# Nanobody substitutions against a Bradyrhizobium DUF6894 protein

The target was a DUF6894 domain-containing protein from Bradyrhizobium.

Target sequence: MPLYHFDIHHDGGVVIDDDGIDVVDVGAAETLALETLGQAILDDARNRRTGLTKIEVRDDEGRVVASACATVSLERLLLSED

Starting nanobody (VHH), numbered sequentially along the chain: EVQLVESGGGLVQPGGSLRLSCAASGRMDIVVRMAWYRQAPGKGRELVAGIIALGITQYADSVKGRFTISRDNAKNTLYLQMNSLRPEDTAVYYCAAKVFLTDEDDGPKRYYGRYWGQGTLVTVSS

Predicted starting complex, target first:
């Protein structure tokens, strides 16, 4: 099965997926990237972390073959005047 | 920390069946994939079957149609039903999990964790 790596980027930080995940094809890798993104932005929200999160999918030659991203934002609407 | 404990291995004749179980315990905030690997004597460890996002399953070509991976999320248990066993299926079978881990304290740190069980021996022989 092809091996893909799912690196997570947020605000210039990166979590490198050194081990990767064997999947049946690139379509399965794309589905896993979207699932991983959903889990990451849920974790962002639980920690009140805002901003852009991106999952980059690398093949075993190191090439980026897909990218998925989402943004978490929080706006306070009941602010007093300053 | 995740702990994985395999069971269900044993000796079986060719054409027979076995069902492996892997009980997962410990801190498992987010499970990315669970899988079965095997390692035959003198060979490297190879992926047998995996279950990933949304319950999608994956199989090595050598086991397609004979093995079925499944997961009981309520019991945190992974299964491998092995049918039509062949002598070349003889190996130590390992349960593996890939997870997202977050710091329990104040840190919003994320990293991948990869965990292995101790293995269960499957011998397919006359």
């Amino acid at each position: 099965m092809p091996l893909y790596h799912f690196d997570i980027h947020h605000d210039g930080g990166v979590v490198i997926d050194d081990d990767g995940i064997d999947v049946v094809d690139v379509g399965a890798a794309e589905t896993l990237a979207l699932e991983t993104l959903g889990q990451a932005i849920l974790d962002d929200a639980r920690n009140r972390r805002t901003g852009l999160t991106k999952i980059e999918v690398r093949d075993d030659e190191g090439r980026v073959v897909a990218s998925a991203c989402a943004t978490v934002s929080l706006e306070r609407l009941l602010l007093s005047e300053d | 920390e995740v702990q994985l404990v395999e069971s269900g291995g044993g000796l079986v004749q060719p054409g027979g069946s076995l069902r492996l179980s892997c009980a997962a315990s410990g801190r498992m905030d987010i499970v990315v994939r669970m899988a079965w690997y095997r390692q035959a004597p003198g060979k490297g460890r190879e992926l047998v079957a995996g279950i990933i996002a949304l319950g999608i399953t994956q199989y090595a070509d050598s086991v397609k149609g004979r093995f079925t991976i499944s997961r009981d999320n309520a019991k945190n248990t992974l299964y491998l039903q092995m049918n039509s066993l062949r002598p070349e299926d003889t190996a130590v079978y390992y349960c593996a999990a890939k997870v997202f881990l977050t710091d329990e304290d104040d840190g919003p740190k994320r990293y991948y964790g990869r965990y292995w069980g101790q293995g269960t021996l499957v011998t397919v022989s006359s």

All structures and binding outcomes here were computed predictions, and none was measured in an experiment.

## The CDR2 flank and the CDR3 contacts

The first trial made Y59K in the binder's CDR2, where the tyrosine only grazed target M1. With Y59K installed, the nanobody was predicted to be about an equivalent binder, so the starting design remained the parent sequence, the best so far and the base for the next trial. The lysine also just grazed M1, which suggested that little depended on this side chain.

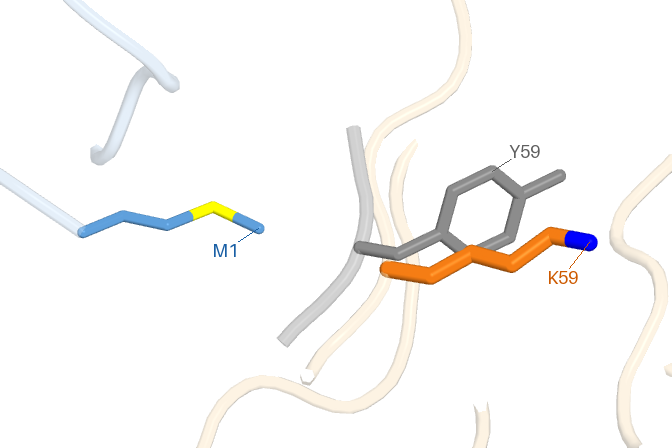
Y59K beside target M1, with the old side chain in gray, the new one in orange and target residues in blue. Dashes in these pictures mark polar contacts in a single prediction; a bond that most other predictions lack is treated as absent in the text.

R114E reversed the charge of a CDR3 residue that lay against target D19. When it was applied, modelled binding persisted almost unchanged. The glutamate still rested on D19 despite their shared negative charge, so attraction between this pair was probably unimportant.

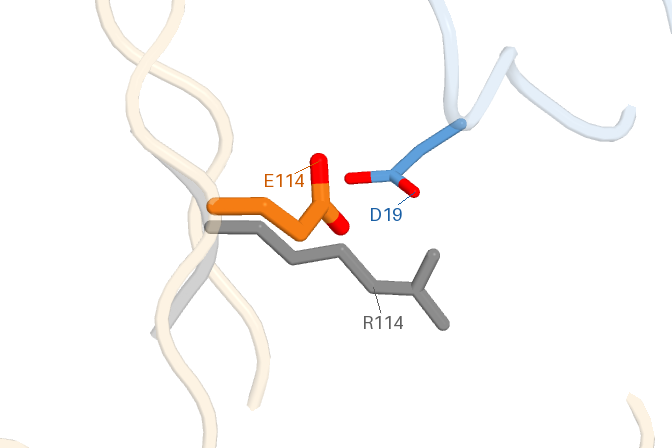
R114E beside target D19.

F100Q replaced a CDR3 phenylalanine that sat against target I8, on a strand, and T36, on a helix. As far as predicted binding went, the substitution was severely detrimental. The variant could not be placed on the target with confidence, leaving no new contacts to read. The ring probably supplied a nonpolar anchor between strand and helix that a flexible, polar glutamine could not.

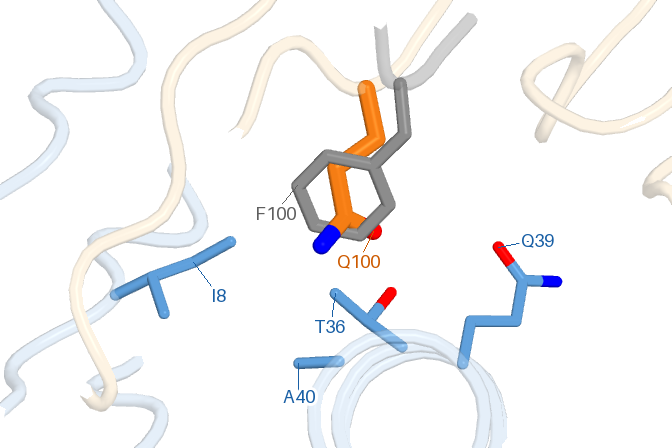
F100Q, with the variant laid onto the parent's pose, among target I8, T36, Q39 and A40.

Y59I put a branched aliphatic residue in place of the binder tyrosine that brushed target M1. According to the prediction, it made the binder no better or worse at holding the target. The isoleucine had no steady contact at all. Together with the lysine variant, this pointed to position 59 being peripheral.

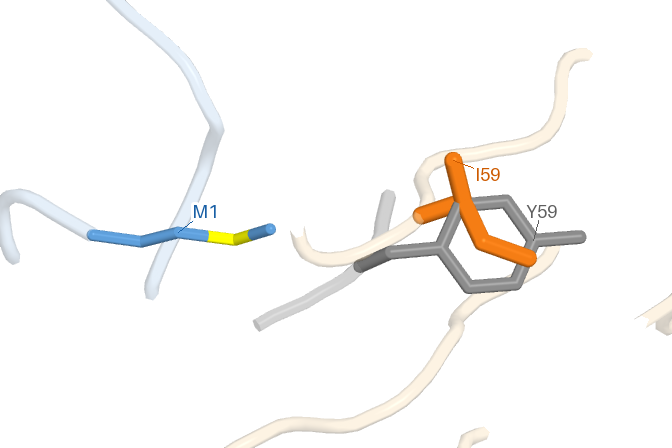
Y59I near target M1.

R114K kept the positive charge of the binder arginine resting on target D19 but exchanged its guanidinium group for an amine. The variant was expected to be about as able to bind as the parent sequence. Lysine lay against D19 in turn, so the contact did not appear to need arginine in particular.

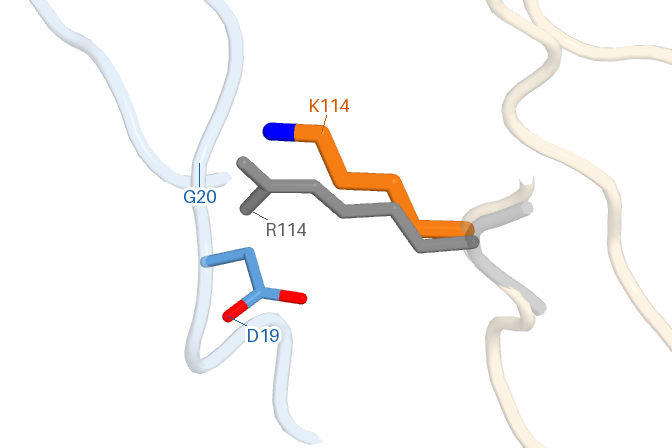
R114K with target D19 and G20.

I56L changed a CDR2 isoleucine that only just reached target T31. With I56L installed, the nanobody was modelled as a comparable binder, and the parent sequence was still the starting design. Leucine made the same marginal contact. Moving the branch point of a nonpolar side chain apparently offered this part of the helix nothing new.

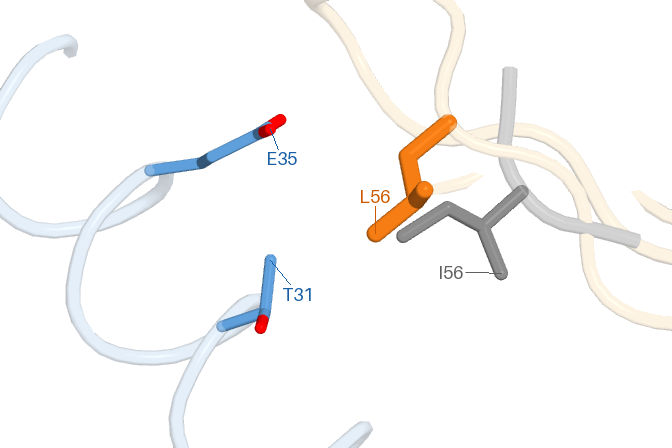
I56L near target T31 and E35.

## CDR1 against the target's loop and helix

R33I replaced a CDR1 arginine that leaned on target I21 and hydrogen bonded to the backbone of target D22. When it was applied, predicted binding strengthened, and R33I entered the parent sequence.

The isoleucine kept the I21 contact without the hydrogen bond. Elsewhere, binder I30 reached target A40, binder I52 reached target A28, and binder Q58 now bonded to the D22 backbone, although binder R110 lost its salt bridge to target D43. A compact hydrophobic residue probably suited I21 better than a long charged one and let the neighbouring loops settle.

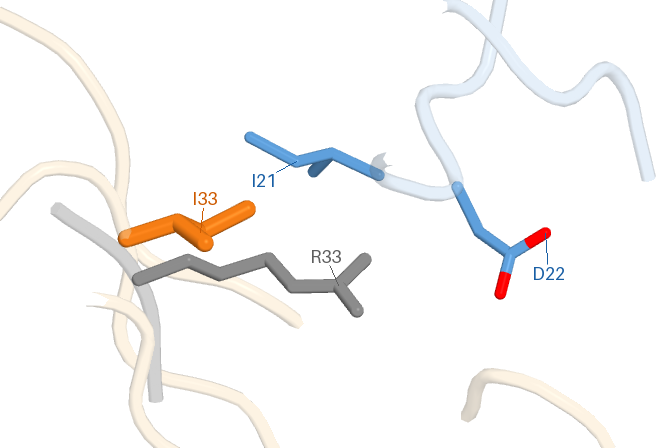
R33I with target I21 and D22.

V32Y enlarged the adjacent CDR1 residue, a valine that touched L32 of the target's helix. For computed binding, the substitution was detrimental, and it was not kept.

The tyrosine retained target L32 and both touched and hydrogen bonded to target T36. CDR3 also gained contacts, including the salt bridge from R110 to target D43. However, binder I30 and I52 came off target A40 and A28, and the backbone of binder V31 lost its hydrogen bond to target Q39. The bulky ring may have wedged its neighbours away from the helix, costing more than it added.

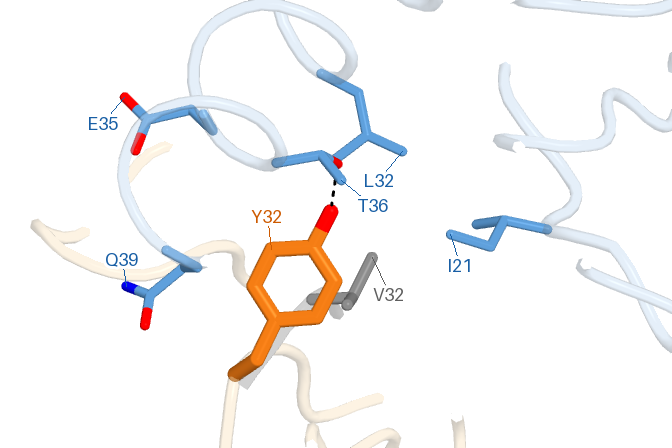
V32Y among target I21, L32, E35, T36 and Q39.

## CDR3 on the target's strands

Y112W changed a CDR3 tyrosine that hydrogen bonded to the backbone of target F6 and lay across target I8, V15 and D17. According to the prediction, it made the binder worse at holding the target, so the tyrosine stayed.

Tryptophan preserved the hydrogen bond and the I8 and D17 contacts, and it traded V15 for target F6 and T36. Binder F100 gained target A40, but binder I30 left target Q39 and A40, and binder I52 left target A28. As with V32Y, accommodating a larger ring seemed to loosen the hold on the helix.

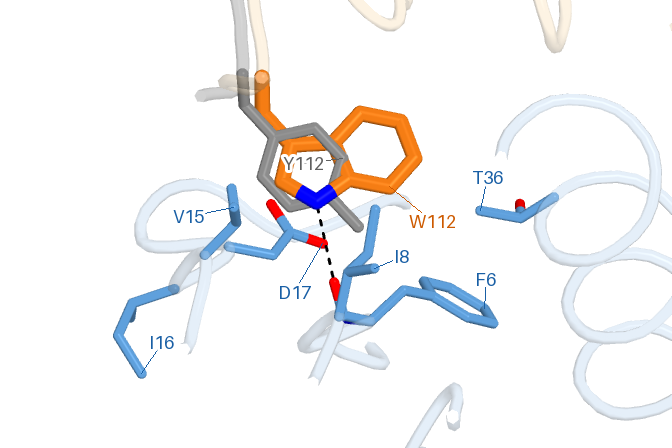
Y112W among target F6, I8, V15, I16, D17 and T36.

R110I removed a CDR3 arginine that, in this parent, rested on target H10 and formed a salt bridge with target D44, close to the like charge of target R49. The variant was predicted to be far less able to bind and was dropped. The isoleucine touched only target V15, and binder I52 lost target A28. Arginine's reach and charge probably mattered much more than any repulsion from R49.

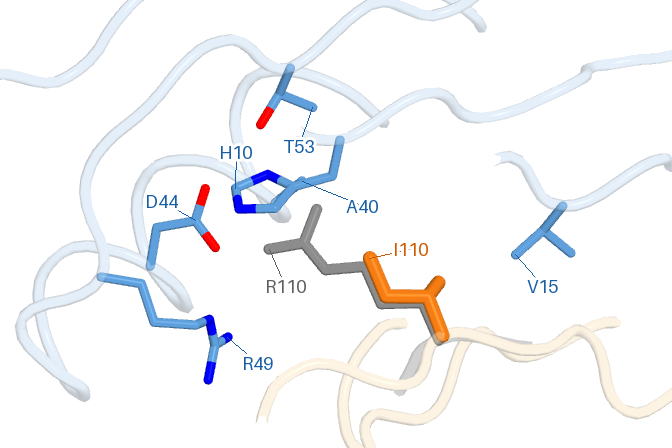
R110I among target H10, V15, A40, D44, R49 and T53.

## CDR2 along the target's helix

I56S put a small polar residue where the binder's isoleucine had been skimming target T31. With I56S installed, the nanobody was predicted to be a superior binder, and the substitution joined R33I in the parent sequence.

The serine hydrogen bonded to target E35. Binder I30 gained target D43, binder I33 gained target L32, and binder I52 shifted from target A28 to T31, while binder R114 lost a hydrogen bond to the backbone of target G20. The likely benefit was a hydroxyl partner for the E35 carboxylate, which neither isoleucine nor leucine could supply.

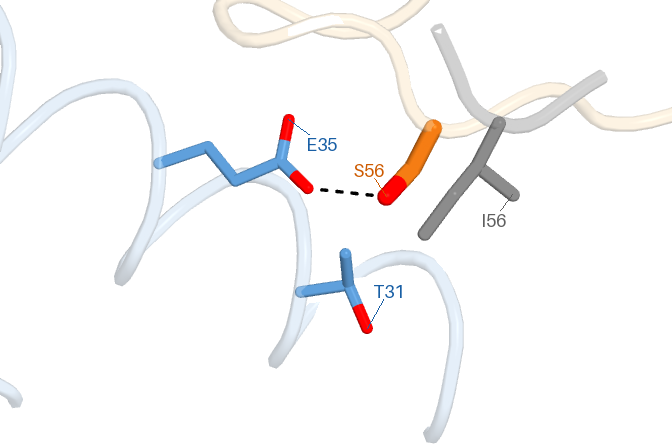
I56S with target T31 and E35.

L54F changed a CDR2 leucine that lay against target E35 and Q39 and bonded to E35 through its own backbone. When it was applied, modelled binding weakened, and the leucine was retained. Phenylalanine made the same contacts, but its binder neighbours did not: A53 no longer rested on E35, and the backbone hydrogen bonds from A53 to Q39 and from G55 to E35 disappeared. The ring may have disturbed how the loop sat on the helix.

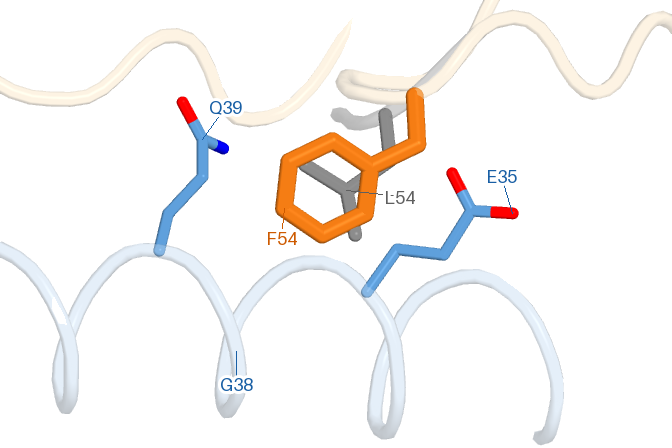
L54F with target E35, G38 and Q39.

S56T added a methyl group to the binder serine that hydrogen bonded to target E35. As far as predicted binding went, it was neutral, and serine stayed. Threonine kept the bond and touched target T31, while binder I52 lost T31 and binder A53 lost its contacts with target Q39. The result fitted the idea that the hydroxyl was the useful feature at position 56.

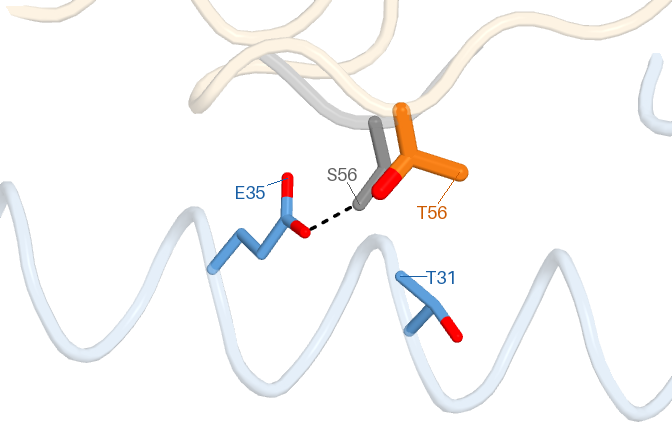
S56T with target T31 and E35.

I52Y replaced a CDR2 isoleucine nestled against target T31, L32 and E35. According to the prediction, it made the binder better at holding the target, and it was carried forward with R33I and I56S.

The tyrosine kept those contacts and extended to target A28, although binder A53 lost its backbone bond to target Q39 and binder Q58 came off target V23. Isoleucine had earlier traded A28 for T31, so the ring probably helped by spanning both turns of the helix at once.

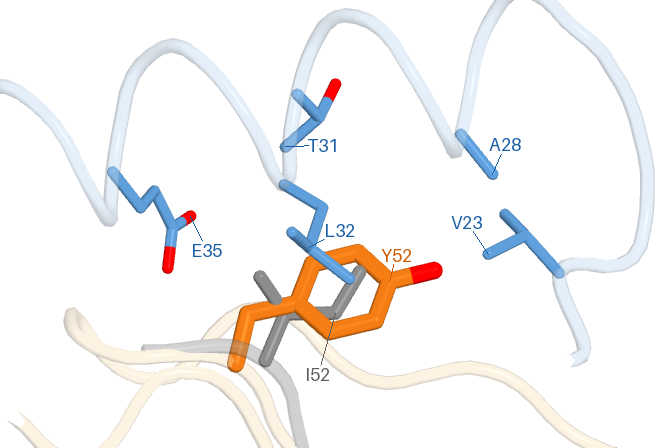
I52Y among target V23, A28, T31, L32 and E35.

## Around target D19, E35 and R49

R114I changed the CDR3 arginine that by now only brushed target D19 and G20. The variant was expected to be less able to bind, and it was not adopted.

Isoleucine still grazed D19, so the local contacts did not explain the result. Further off, binder K98 lost its bond to the G20 backbone, binder F100 lost target V15, and binder E104 lost its salt bridge to target R49. Since glutamate and lysine had been tolerated in an earlier parent, CDR3 may have needed a flexible polar residue here, of either charge, to keep its shape.

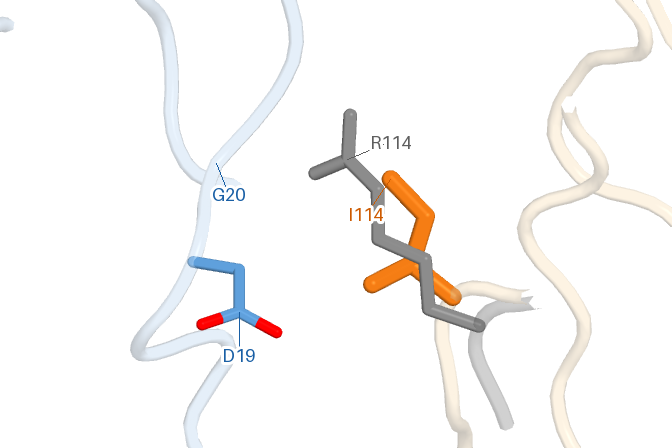
R114I near target D19 and G20.

L54S shortened the CDR2 leucine that met target E35 with both its side chain and a backbone hydrogen bond. With L54S installed, the nanobody was modelled as a greatly inferior binder, and the parent sequence stood.

Serine kept the backbone bond and replaced the packing with a side-chain hydrogen bond to E35. Binder Y37 and L47 gained target D22 and V23 respectively, and binder Y52 bonded to the backbone of target A28. Yet binder I30 lost target Q39, A40 and D43. With phenylalanine also unfavorable, a mid-sized nonpolar residue seemed necessary to seat the binder along the whole helix.

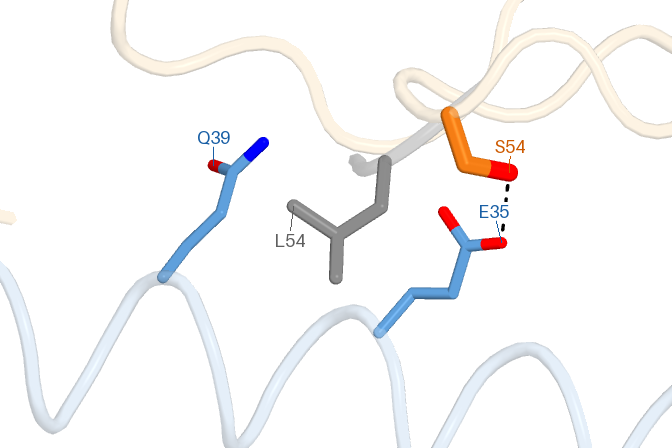
L54S with target E35 and Q39.

G55Y added a ring to a CDR2 glycine whose backbone hydrogen bonded to target E35. When it was applied, predicted binding stayed about the same, and glycine was kept. The backbone bond survived, and binder Y37 gained a contact with target D22. The new ring made no contact of its own and probably pointed away from the target.

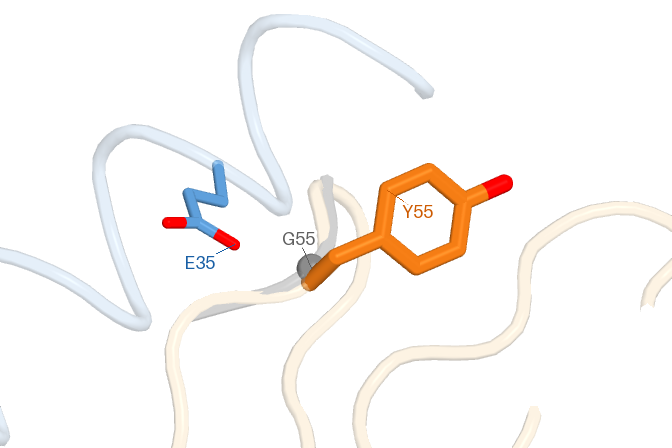
G55Y beside target E35.

E104Q removed the charge from a CDR3 glutamate that formed a salt bridge with target R49. For computed binding, the substitution was neutral, and the parent sequence was unchanged. Glutamine had no lasting contact with the target. The bridge apparently contributed little, as often happens when water competes for a charged pair.

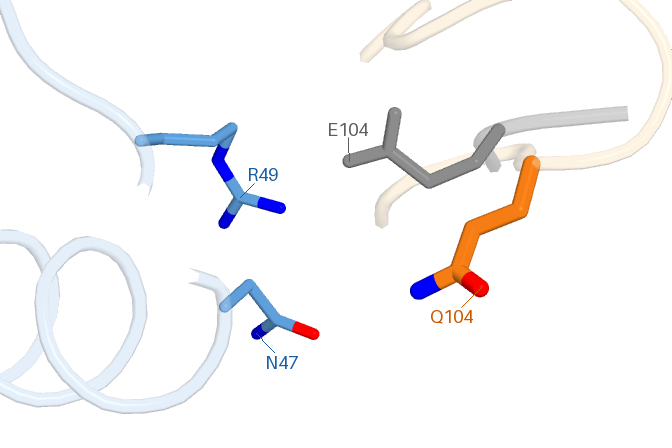
E104Q near target N47 and R49.

## The whole interface

The best design carried R33I, I52Y and I56S. It was predicted to bind far better than the starting nanobody, and its interface was modelled with confidence.

Final sequence: EVQLVESGGGLVQPGGSLRLSCAASGRMDIVVIMAWYRQAPGKGRELVAGIYALGSTQYADSVKGRFTISRDNAKNTLYLQMNSLRPEDTAVYYCAAKVFLTDEDDGPKRYYGRYWGQGTLVTVSS

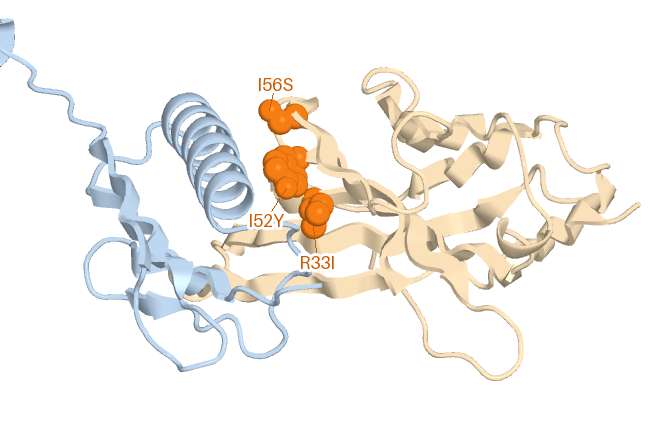
The whole final complex, with the target in pale blue, the binder in pale orange and the side chains changed by R33I, I52Y and I56S as orange spheres.

The predictions favored a binder that held the target's helix with CDR1 and CDR2 and its strands with CDR3. In CDR2, that meant tyrosine at 52 to cover the helix from target A28 to E35, leucine at 54, and a small hydroxyl residue at 56, with the backbone of residues 54 to 56 also bonding to E35. In CDR1, they favored compact nonpolar residues: valine at 32 against target L32 and T36, and isoleucine at 33 against target I21 and L32, with binder I30 lying further along the helix.

In CDR3, they favored F100 and Y112 over target I8 and V15, and arginine at 110 beside target H10, although its salt bridge to D44 was absent from the final model. Binder K98 paired with target D17 but was never varied. Positions 55, 59 and 104 tolerated the substitutions tried, and 114 accepted either charge but not isoleucine.

The predictions argued most strongly against a polar replacement for binder F100 or L54 and a short hydrophobic one for R110. They also disfavored larger aromatic residues at 32, 54 and 112, where keeping or adding a local contact came with losses elsewhere on the target's helix.